Scientist: The target is the acyl carrier protein of Hymenobacter terrenus: MTSATAFAPRSLQQQVLRIIGQRKSLRVRSLRLNLRLTQLYFDLLDVVDIILELESCFHITIPDDVPFVTLGDFVNYVATHTTPPAKR

The starting binder is an antibody Fv: VH: EVQLVESGGGLIQPGGSLRLSCSASEFTLGYHIDTWVRQAPGKGLEWVSIIFGKTNINYADSVKGRFSISRDDSRNTLYLQMNSLRAEDTAVYYCARLLIEQLRGGRLRLLFIWGQGTMVTVSS VL: QSALTQPPSASGSPGQSVTISCTGTRSDVGNNKTFSWYQQHPGKAPKLIISENSRRPSGVPARFSGSKSGNRASLTVSGLQTEDEADYYCSSIDYFEQSMVFGTGTKVTVL

In silico complex, binder last:
């Protein structure tokens, strides 16, 4: 693991891309971080459903003023806002 | 069943200001989108303003700089502040709320709820 | 601002079908848009009859159907009845542009 910034772990990236891809029955391997949501023909319901599923899966809150334009935007947001597991 | 009720319409002279309110009968939990839509007498529907969530706001070009949308979630109320009113702003103003409803099985759907409208007349 | 173009009028006899088109402008390709349709009787607020391109809200008769292909949406009223005489508007919300637009409206007459 070589991330020194908001670079996402590979397993987290795969989870986020899977959530996004299932809206259009796309495999993770066909998804690139620089793809724009408009290039995949996502509509309003798709975006909201992704946001809500990410909030549930990662236990985060996603403000409605975050500009999600690319798939990488989702991955980066989750990676930078995911709480580390508690040690107890 | 959620109902929206507009108020604050009336007769005003050109250049005047008016504040419209839209009260919802039940609090809306979660994500929702609120809009103002107007209809001049004998004309079609015209979008005026939209607020996405809490901070994403946009306006039709015809009202930018003169109208301001806001939302008070503690009172479950949407507002439209209208300044520098013109005769062409004469219309019935509707508020509308887009709810995102979760169906059985977790599938989402959009439900768009309209108020009954409040009349704004801008005339000398 | 984008506009949605509809025919100004359409007509049919009771029991026939009427289809209303709704087309986006060339500067706004609607492939990622969600279209809705509203029915409005004189003096009344608009009523949603189709959402999400083709979904009928509860209480809307099955004779109303909607479809979408690219930037073009269509509303079909089959089995036309006298009470279907009204104005019909399409609408879309664009998430990425944070905007909403209405069609020019179509007056449906039942002959």
């Amino acid at each position: 693991m070589t991330s020194a910034t908001a670079f996402a772990p590979r397993s987290l990236q795969q989870q986020v891309l899977r959530i996004i891809g299932q809206r259009k029955s796309l495999r993770v391997r066909s998804l690139r971080l620089n793809l724009r949501l408009t290039q995949l023909y996502f509509d309003l319901l798709d975006v909201v459903d992704i946001i809500l599923e990410l909030e549930s899966c990662f236990h985060i809150t996603i403000p409605d003023d975050v500009p999600f334009v690319t798939l990488g935007d989702f991955v980066n947001y989750v990676a930078t806002h995911t709480t580390p597991p508690a040690k107890r | 069943e959620v109902q929206l009720v507009e108020s604050g319409g009336g007769l005003i002279q050109p250049g005047g200001s008016l504040r419209l309110s839209c009260s919802a009968s039940e609090f809306t939990l979660g994500y929702h989108i609120d809009t103002w839509v107007r209809q001049a007498p004998g004309k079609g529907l015209e979008w005026v303003s939209i607020i996405f969530g809490k901070t994403n706001i946009n306006y039709a070009d015809s009202v930018k700089g003169r109208f301001s949308i806001s939302r008070d979630d503690s009172r479950n109320t949407l507002y439209l502040q209208m300044n520098s009113l013109r005769a062409e702003d004469t219309a019935v103003y509707y508020c509308a709320r887009l709810l995102i409803e979760q169906l059985r099985g977790g599938r989402l759907r959009l439900l768009f709820i309209w108020g009954q409208g409040t009349m704004v007349t801008v005339s000398s | 601002q984008s506009a949605l173009t509809q025919p100004p009028s359409a007509s049919g006899s009771p029991g026939q079908s009427v289809t209303i088109s709704c087309t986006g402008t060339r500067s706004d390709v609607g492939n990622n848009k969600t279209f809705s349709w509203y029915q409005q009787h004189p003096g009344k607020a608009p009523k949603l009859i189709i959402s999400e391109n083709s979904r009928r809200p509860s209480g809307v008769p099955a004779r109303f159907s909607g479809s979408k292909s690219g930037n073009r949406a269509s509303l079909t009223v089959s089995g036309l009845q006298t009470e279907d005489e009204a104005d019909y508007y399409c609408s879309s919300i664009d998430y990425f542009e944070q905007s909403m637009v209405f069609g020019t409206g179509t007056k449906v007459t039942v002959l």

Numbering runs sequentially along each chain. How does the antibody sit?

Colleague: It covers a hydrophobic helical patch. VH I33 and VL Y95 lie against target L44, VH L110 against L45, and VH Y31, I100 and L108 around V48. VL F96 meets target L37 and T38, while VH T55 and N56 reach D65 in an acidic target loop. The structures and changes in binding discussed here are all computed, not measured.

Scientist: With VH or VL marking antibody residues, what does VH Y31P + VH T55S + VL N31G + VL N32Y do?

Colleague: It ranks worse, so the start remains the working design. The mutations alter side chains that rest on target V48, D64 and Y41 or hydrogen-bond to D65. The variant has no reliable pose, so the cause is unclear.

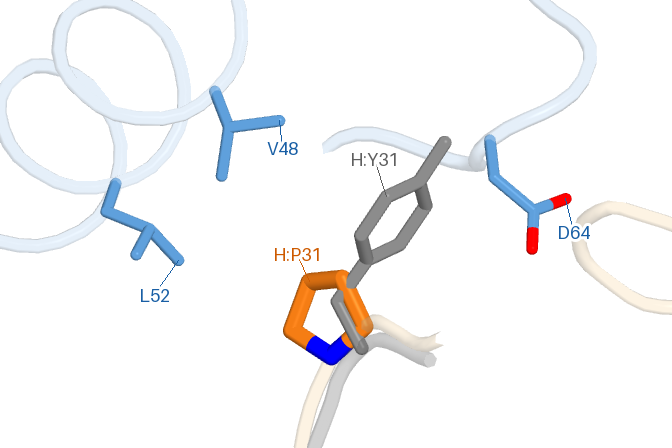
VH Y31P is overlaid on the earlier pose near target V48, L52 and D64, with the old side chain gray, the new orange and target residues blue. Each close-up shows one of several predicted models, with close polar atoms joined by dashes; the text goes by what most predictions agree on, which may be fewer bonds.

Scientist: What about VH F52Y + VH I100L + VH L108P + VL Y95K?

Colleague: Predicted affinity is lower. VH L108 lies on target V48, D49 and L52, and VL Y95 on L44 and V47. Proline may distort CDR-H3, and lysine may bring charge onto a nonpolar surface, but the new contacts are uncertain.

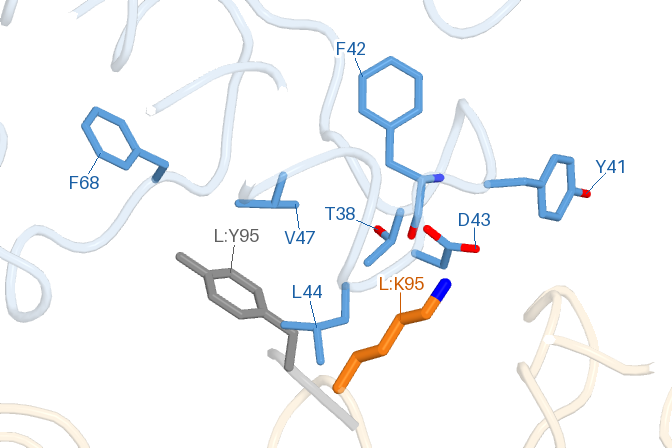
VL Y95K is overlaid on the earlier pose near target L44, V47 and F68.

Scientist: And VH T55S alone?

Colleague: It is predicted to be tolerated, with no gain, and is not kept. Threonine hydrogen-bonds to target D65. Serine retains a hydroxyl and might do likewise, though its placement is unresolved.

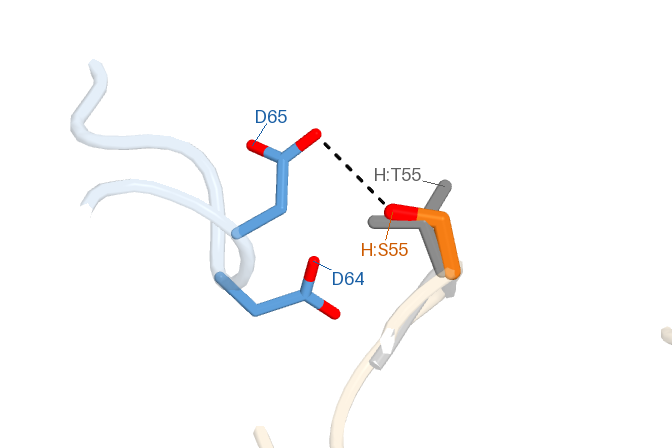
VH T55S is shown with target D64 and D65.

Scientist: How does VH Y31I + VL N32S fare?

Colleague: The pair is computed to be favorable and becomes the working design. Isoleucine keeps tyrosine's contacts with target V48 and D64 using less bulk, while serine leaves Y41 and only grazes D43. VL R26 now meets target Y41 and VL K33 gains a backbone hydrogen bond to D43, although VH L108 loses L52 and VL E52 loses L45. CDR-L1 may settle better, but neither mutation can take sole credit.

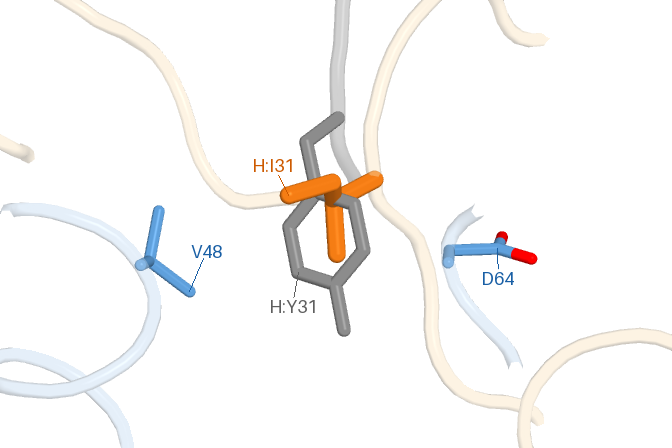
VH Y31I is shown with target V48 and D64.

Scientist: From there, what about VH I31V + VH F52V + VH N56Q + VH Q102L?

Colleague: That is expected to hurt badly. The original residues touch target V48, L52, D64 and D65, with VH N56 bonding to the D65 backbone. The smaller valines could leave gaps, but there is no dependable structure to check.

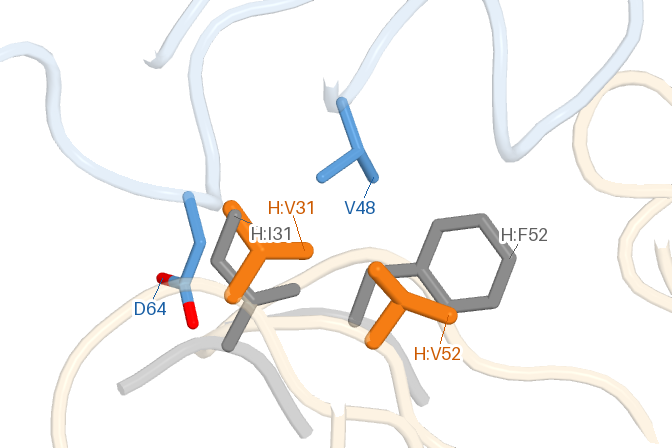
VH I31V + VH F52V is shown with target V48 and D64.

Scientist: And VH T55G + VH L108F + VH L110Y + VL F96Y?

Colleague: It ranks far worse. Both leucines contact target L45, and VL F96 nestles among target L37, T38, F42 and V47. Bulkier rings and added hydroxyls may fit poorly there, though the variant cannot be placed with confidence.

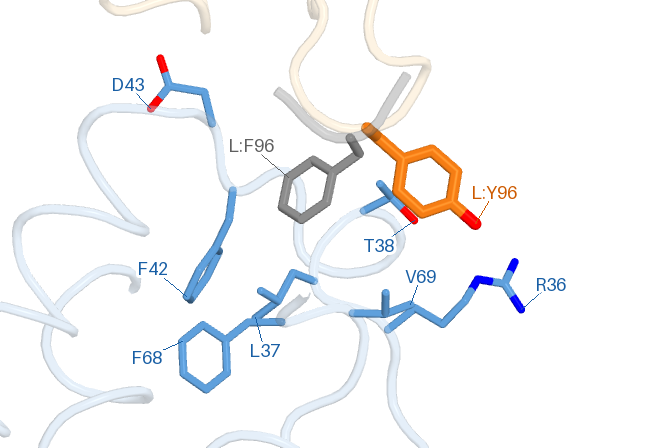
VL F96Y is overlaid on the earlier pose near target L37, T38 and F42.

Scientist: What comes of VH G53D + VH I100L + VH L110F + VL R26G?

Colleague: Predicted affinity is much lower. Glycine removes the side chain that hydrogen-bonds to target Y41, aspartate adds negative charge near D64 and D65, and the residues covering L44, L45 and V48 change shape. Without a trustworthy pose, each is only a suspect.

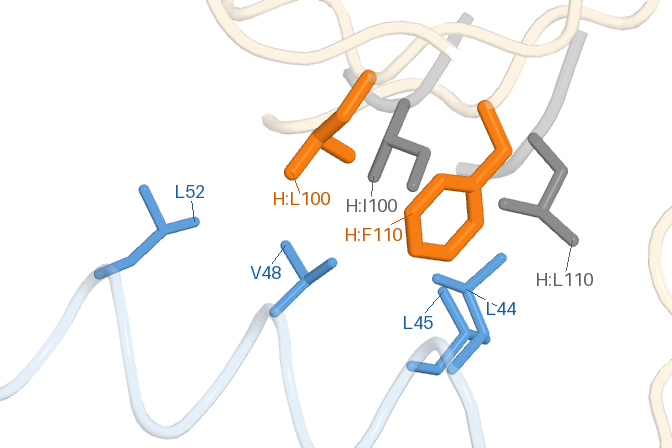
VH I100L + VH L110F is overlaid on the earlier pose near target L44, L45, V48 and L52.

Scientist: What about VH F52N + VH G53R + VH N56H + VL F96L?

Colleague: This trial is predicted to be very damaging. It remodels CDR-H2 beside target D64 and D65 and removes the ring lying against L37 and F42. The new arrangement is too uncertain to say which matters.

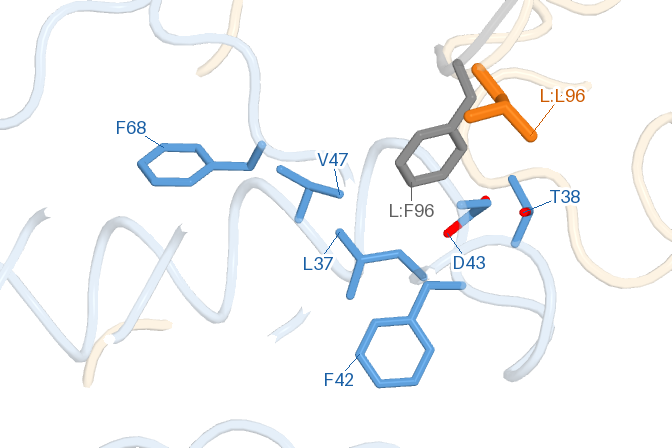
VL F96L is overlaid on the earlier pose near target L37, T38, F42 and V47.

Scientist: And VL T34L?

Colleague: It ranks about the same, so threonine stays. The side chain's contacts shift from target L44 to D43 and L45. VL S32 gains a hydrogen bond to the target F42 backbone, but VL R26 loses its packing on Y41 and VL K33 its hold on D43. Gains and losses plausibly cancel.

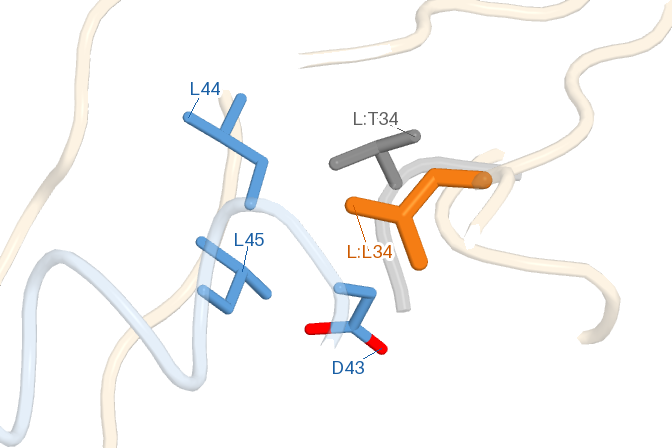
VL T34L is shown with target D43, L44 and L45.

Scientist: How does VH L108M do?

Colleague: It is computed to be unfavorable. Leucine touches target L45, V48 and D49, whereas methionine keeps L45 and trades the others for L52. The flexible, unbranched chain may fit this helix face less snugly.

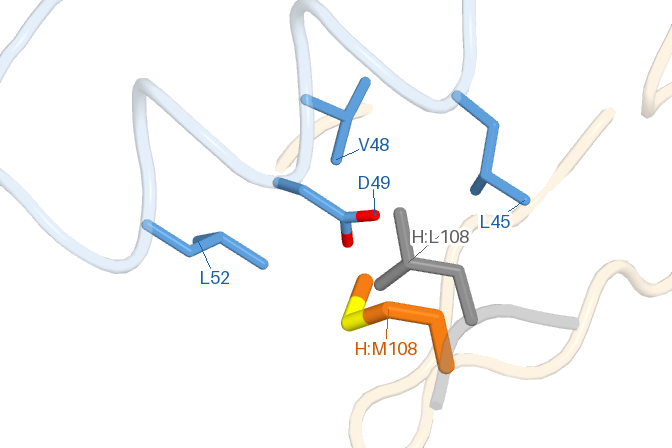
VH L108M is shown with target L45, V48, D49 and L52.

Scientist: And VH N56M?

Colleague: Predicted affinity is much higher, making this the working design. Asparagine's hydrogen bond to the target D65 backbone goes, but methionine still lies along D65 and reaches P67. VL Y95 also gains hydrogen bonds to the backbone of target V66 and F68. Proline's ring offers a nonpolar surface, and covering it may help seat the whole loop.

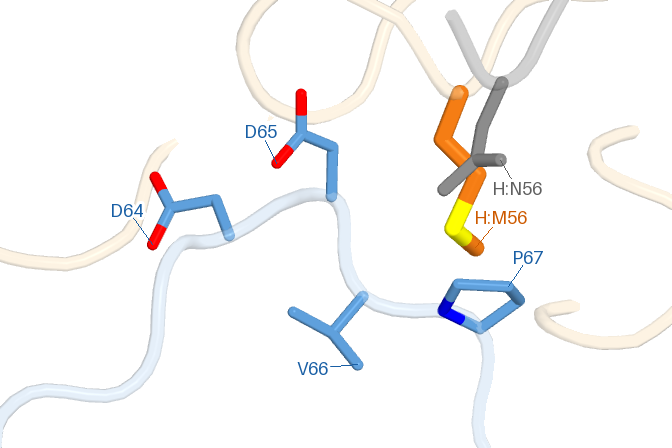
VH N56M is shown with target D64, D65, V66 and P67.

Scientist: What does VH T55S + VH I100V + VH R109G + VL F35V do?

Colleague: It ranks better, and all four mutations enter the working design. Serine preserves the hydrogen bonds to target D65, and VH V100 keeps V48 but gives up L44. The other two positions make no lasting target contact before or after. Elsewhere, VH I31 trades target D64 for I51, VH H32 gains a backbone hydrogen bond to D64, and VH R107 meets L45 as VH L108 leaves L45 and V48. The benefit may come from loop rearrangement, with no single mutation identifiable as its source.

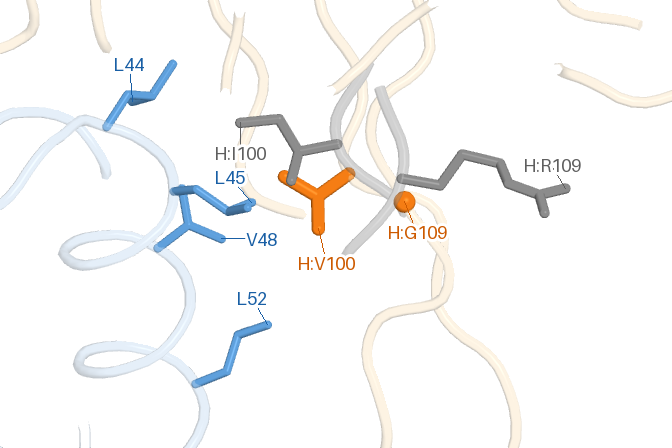
VH I100V + VH R109G is shown with target L44, L45, V48 and L52.

Scientist: What about VH K54H + VH M56R + VL R26F + VL Y95S?

Colleague: It is expected to hurt severely. Serine probably cannot replace tyrosine in both covering target L44 and V47 and reaching the V66 and F68 backbone. Methionine's contact with target P67 and the hydrogen bonds to Y41 and D65 are also at risk, though no reliable pose confirms this.

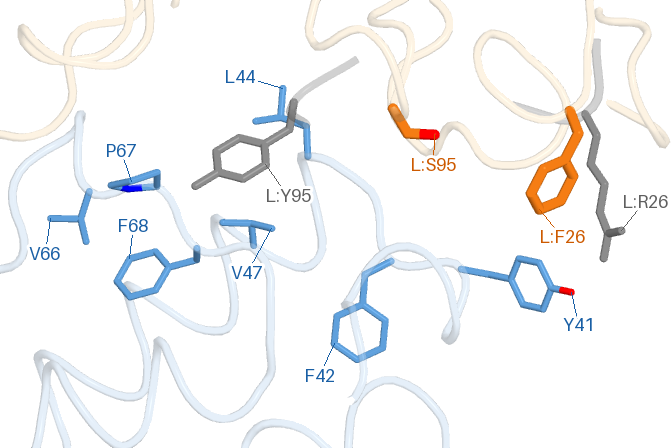
VL Y95S + VL R26F is overlaid on the earlier pose near target Y41, L44, V47, V66 and F68.

Scientist: And VH F52Q?

Colleague: Predicted affinity is lower. Phenylalanine only brushes target L44, D64 and D65, while glutamine hydrogen-bonds to the D64 backbone. However, VH H32 swaps its backbone bond to D64 for another hydrogen bond, and VH K54 and S55 lose bonds to D65. The ring may matter mainly for positioning its neighbours.

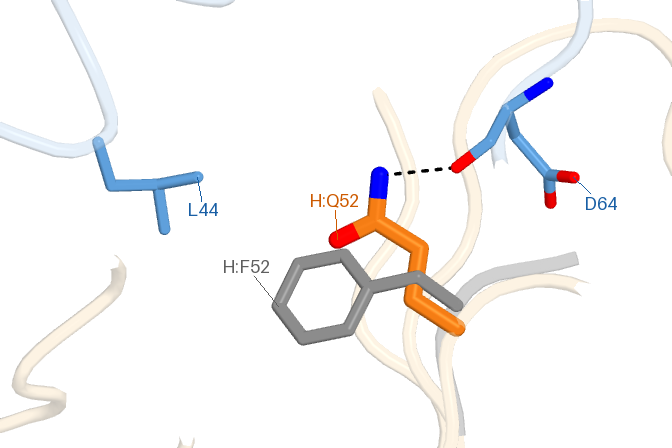
VH F52Q is shown with target L44 and D64.

Scientist: How does VH I33A + VH F52Y + VL S32H + VL E52V fare?

Colleague: It ranks far worse. Histidine picks up target T38, valine sits more closely on L45, and tyrosine only skims D64 and D65. Alanine loses target L44, and VH R107 loses L45 and its salt bridge to D49. Those losses may outweigh the new contacts.

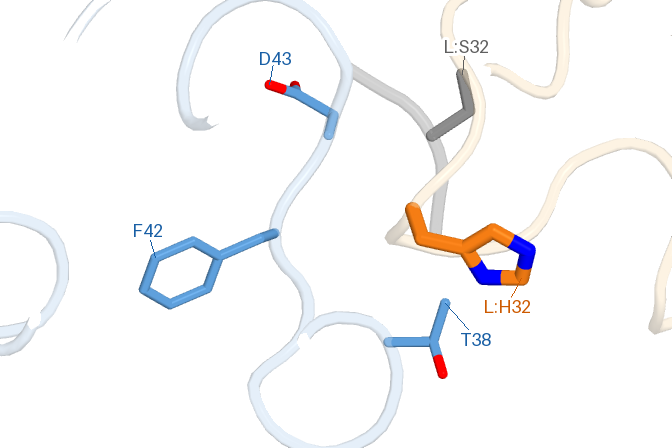
VL S32H is shown near target T38, F42 and D43, with the old binder overlaid on the new pose.

Scientist: And VH F52Y by itself?

Colleague: That is computed to be unfavorable. Tyrosine contacts target D64 more fully than phenylalanine, yet VH H32, K54 and S55 lose the same bonds to the acidic loop as with glutamine. A polar group here seems to disturb that network.

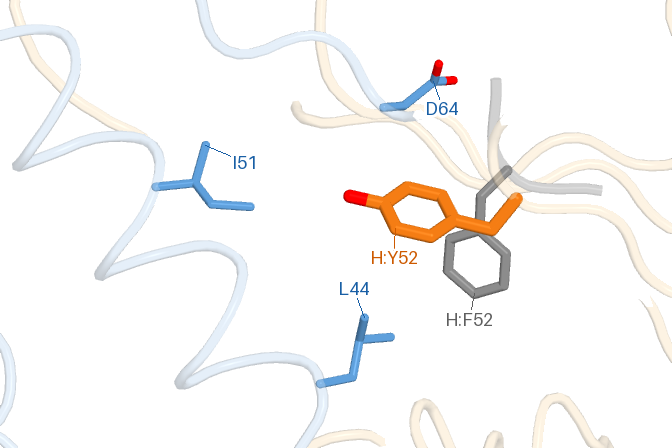
VH F52Y is shown with target L44, I51 and D64.

Scientist: What about VH G53D?

Colleague: It is predicted to be strongly damaging. Glycine scarcely meets target D64 and D65. Aspartate presses against both, with its charge close to D65, and VH K54 loses its backbone bond there. Repulsion is the likely cause, perhaps with crowding.

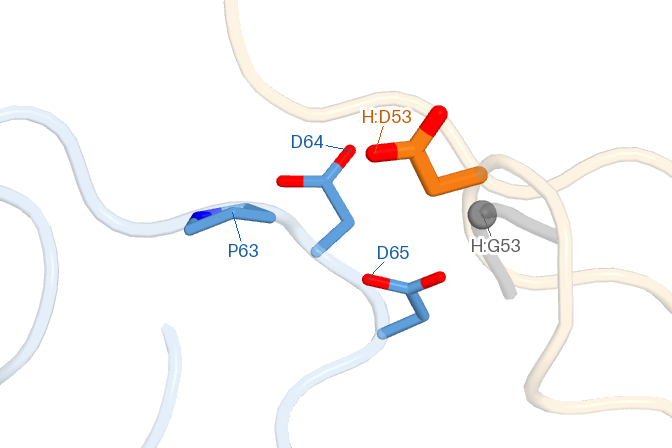
VH G53D is shown with target P63, D64 and D65.

Scientist: And VH G30L + VH K54G?

Colleague: The pair ranks worse. Leucine reaches target L52, where glycine only grazed D64. But the backbone bond from VH position 54 to target D65 disappears, along with a VH S55 bond to D65 and VH R107's packing on D49. The new glycine may loosen CDR-H2, though this trial does not isolate it.

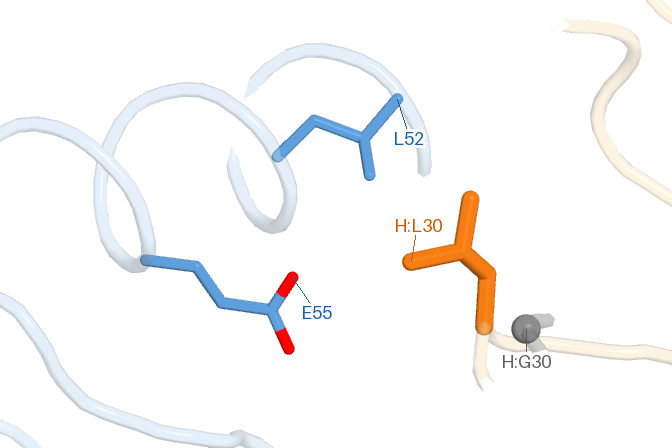
VH G30L is shown with target L52 and E55.

Scientist: Which design is best overall?

Colleague: It carries VH Y31I + VH T55S + VH N56M + VH I100V + VH R109G + VL N32S + VL F35V. It ranks far better than the start, with moderate confidence in its predicted interface.

Its sequence is: VH: EVQLVESGGGLIQPGGSLRLSCSASEFTLGIHIDTWVRQAPGKGLEWVSIIFGKSMINYADSVKGRFSISRDDSRNTLYLQMNSLRAEDTAVYYCARLLVEQLRGGRLGLLFIWGQGTMVTVSS VL: QSALTQPPSASGSPGQSVTISCTGTRSDVGNSKTVSWYQQHPGKAPKLIISENSRRPSGVPARFSGSKSGNRASLTVSGLQTEDEADYYCSSIDYFEQSMVFGTGTKVTVL

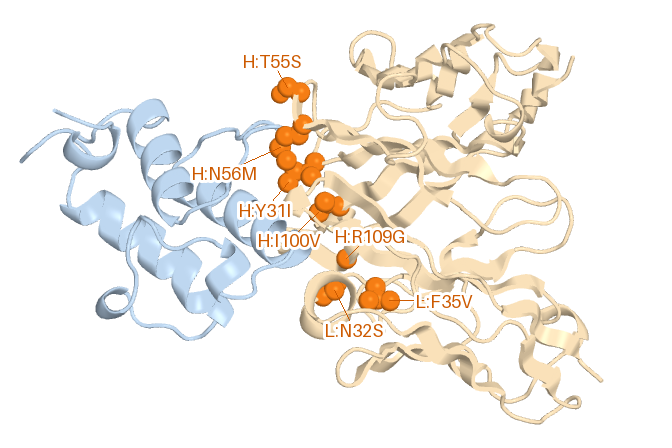
The whole final complex shows the target in pale blue and the binder in pale orange, with side chains that differ from the start as orange spheres.

Scientist: So what does this target want from a binder?

Colleague: The predictions favor a hydrophobic centre with polar partners around it. Modest aliphatic side chains at VH I31, I33, V100 and L110 cover target L44, L45, V48 and I51. VL F96 puts a ring against target L37, T38 and F42, while VL Y95 combines packing with bonds to the V66 and F68 backbone. The clearest single gain is methionine at VH 56, reaching target P67.

Around that centre, they favor hydrogen-bond donors and positive charges facing the target's aspartates. VH H32, K54 and S55 bond to target D64 or D65, largely through their backbones. Salt bridges join VH R71 to target D64, VH R107 to D49, and VL K33 to D43 and D46, although that lysine also sits near the like charge of target K24.

They favor keeping VH F52 and G53 despite their light contact, and avoiding polar replacements at VH 52 or an acid at VH 53. Less certainly, because the evidence comes from combined mutations, they disfavor shrinking VH I33 or VL Y95 and putting aromatics at VH 110. A new contact is generally not expected to help if it costs the neighbouring hydrogen bonds to the acidic loop.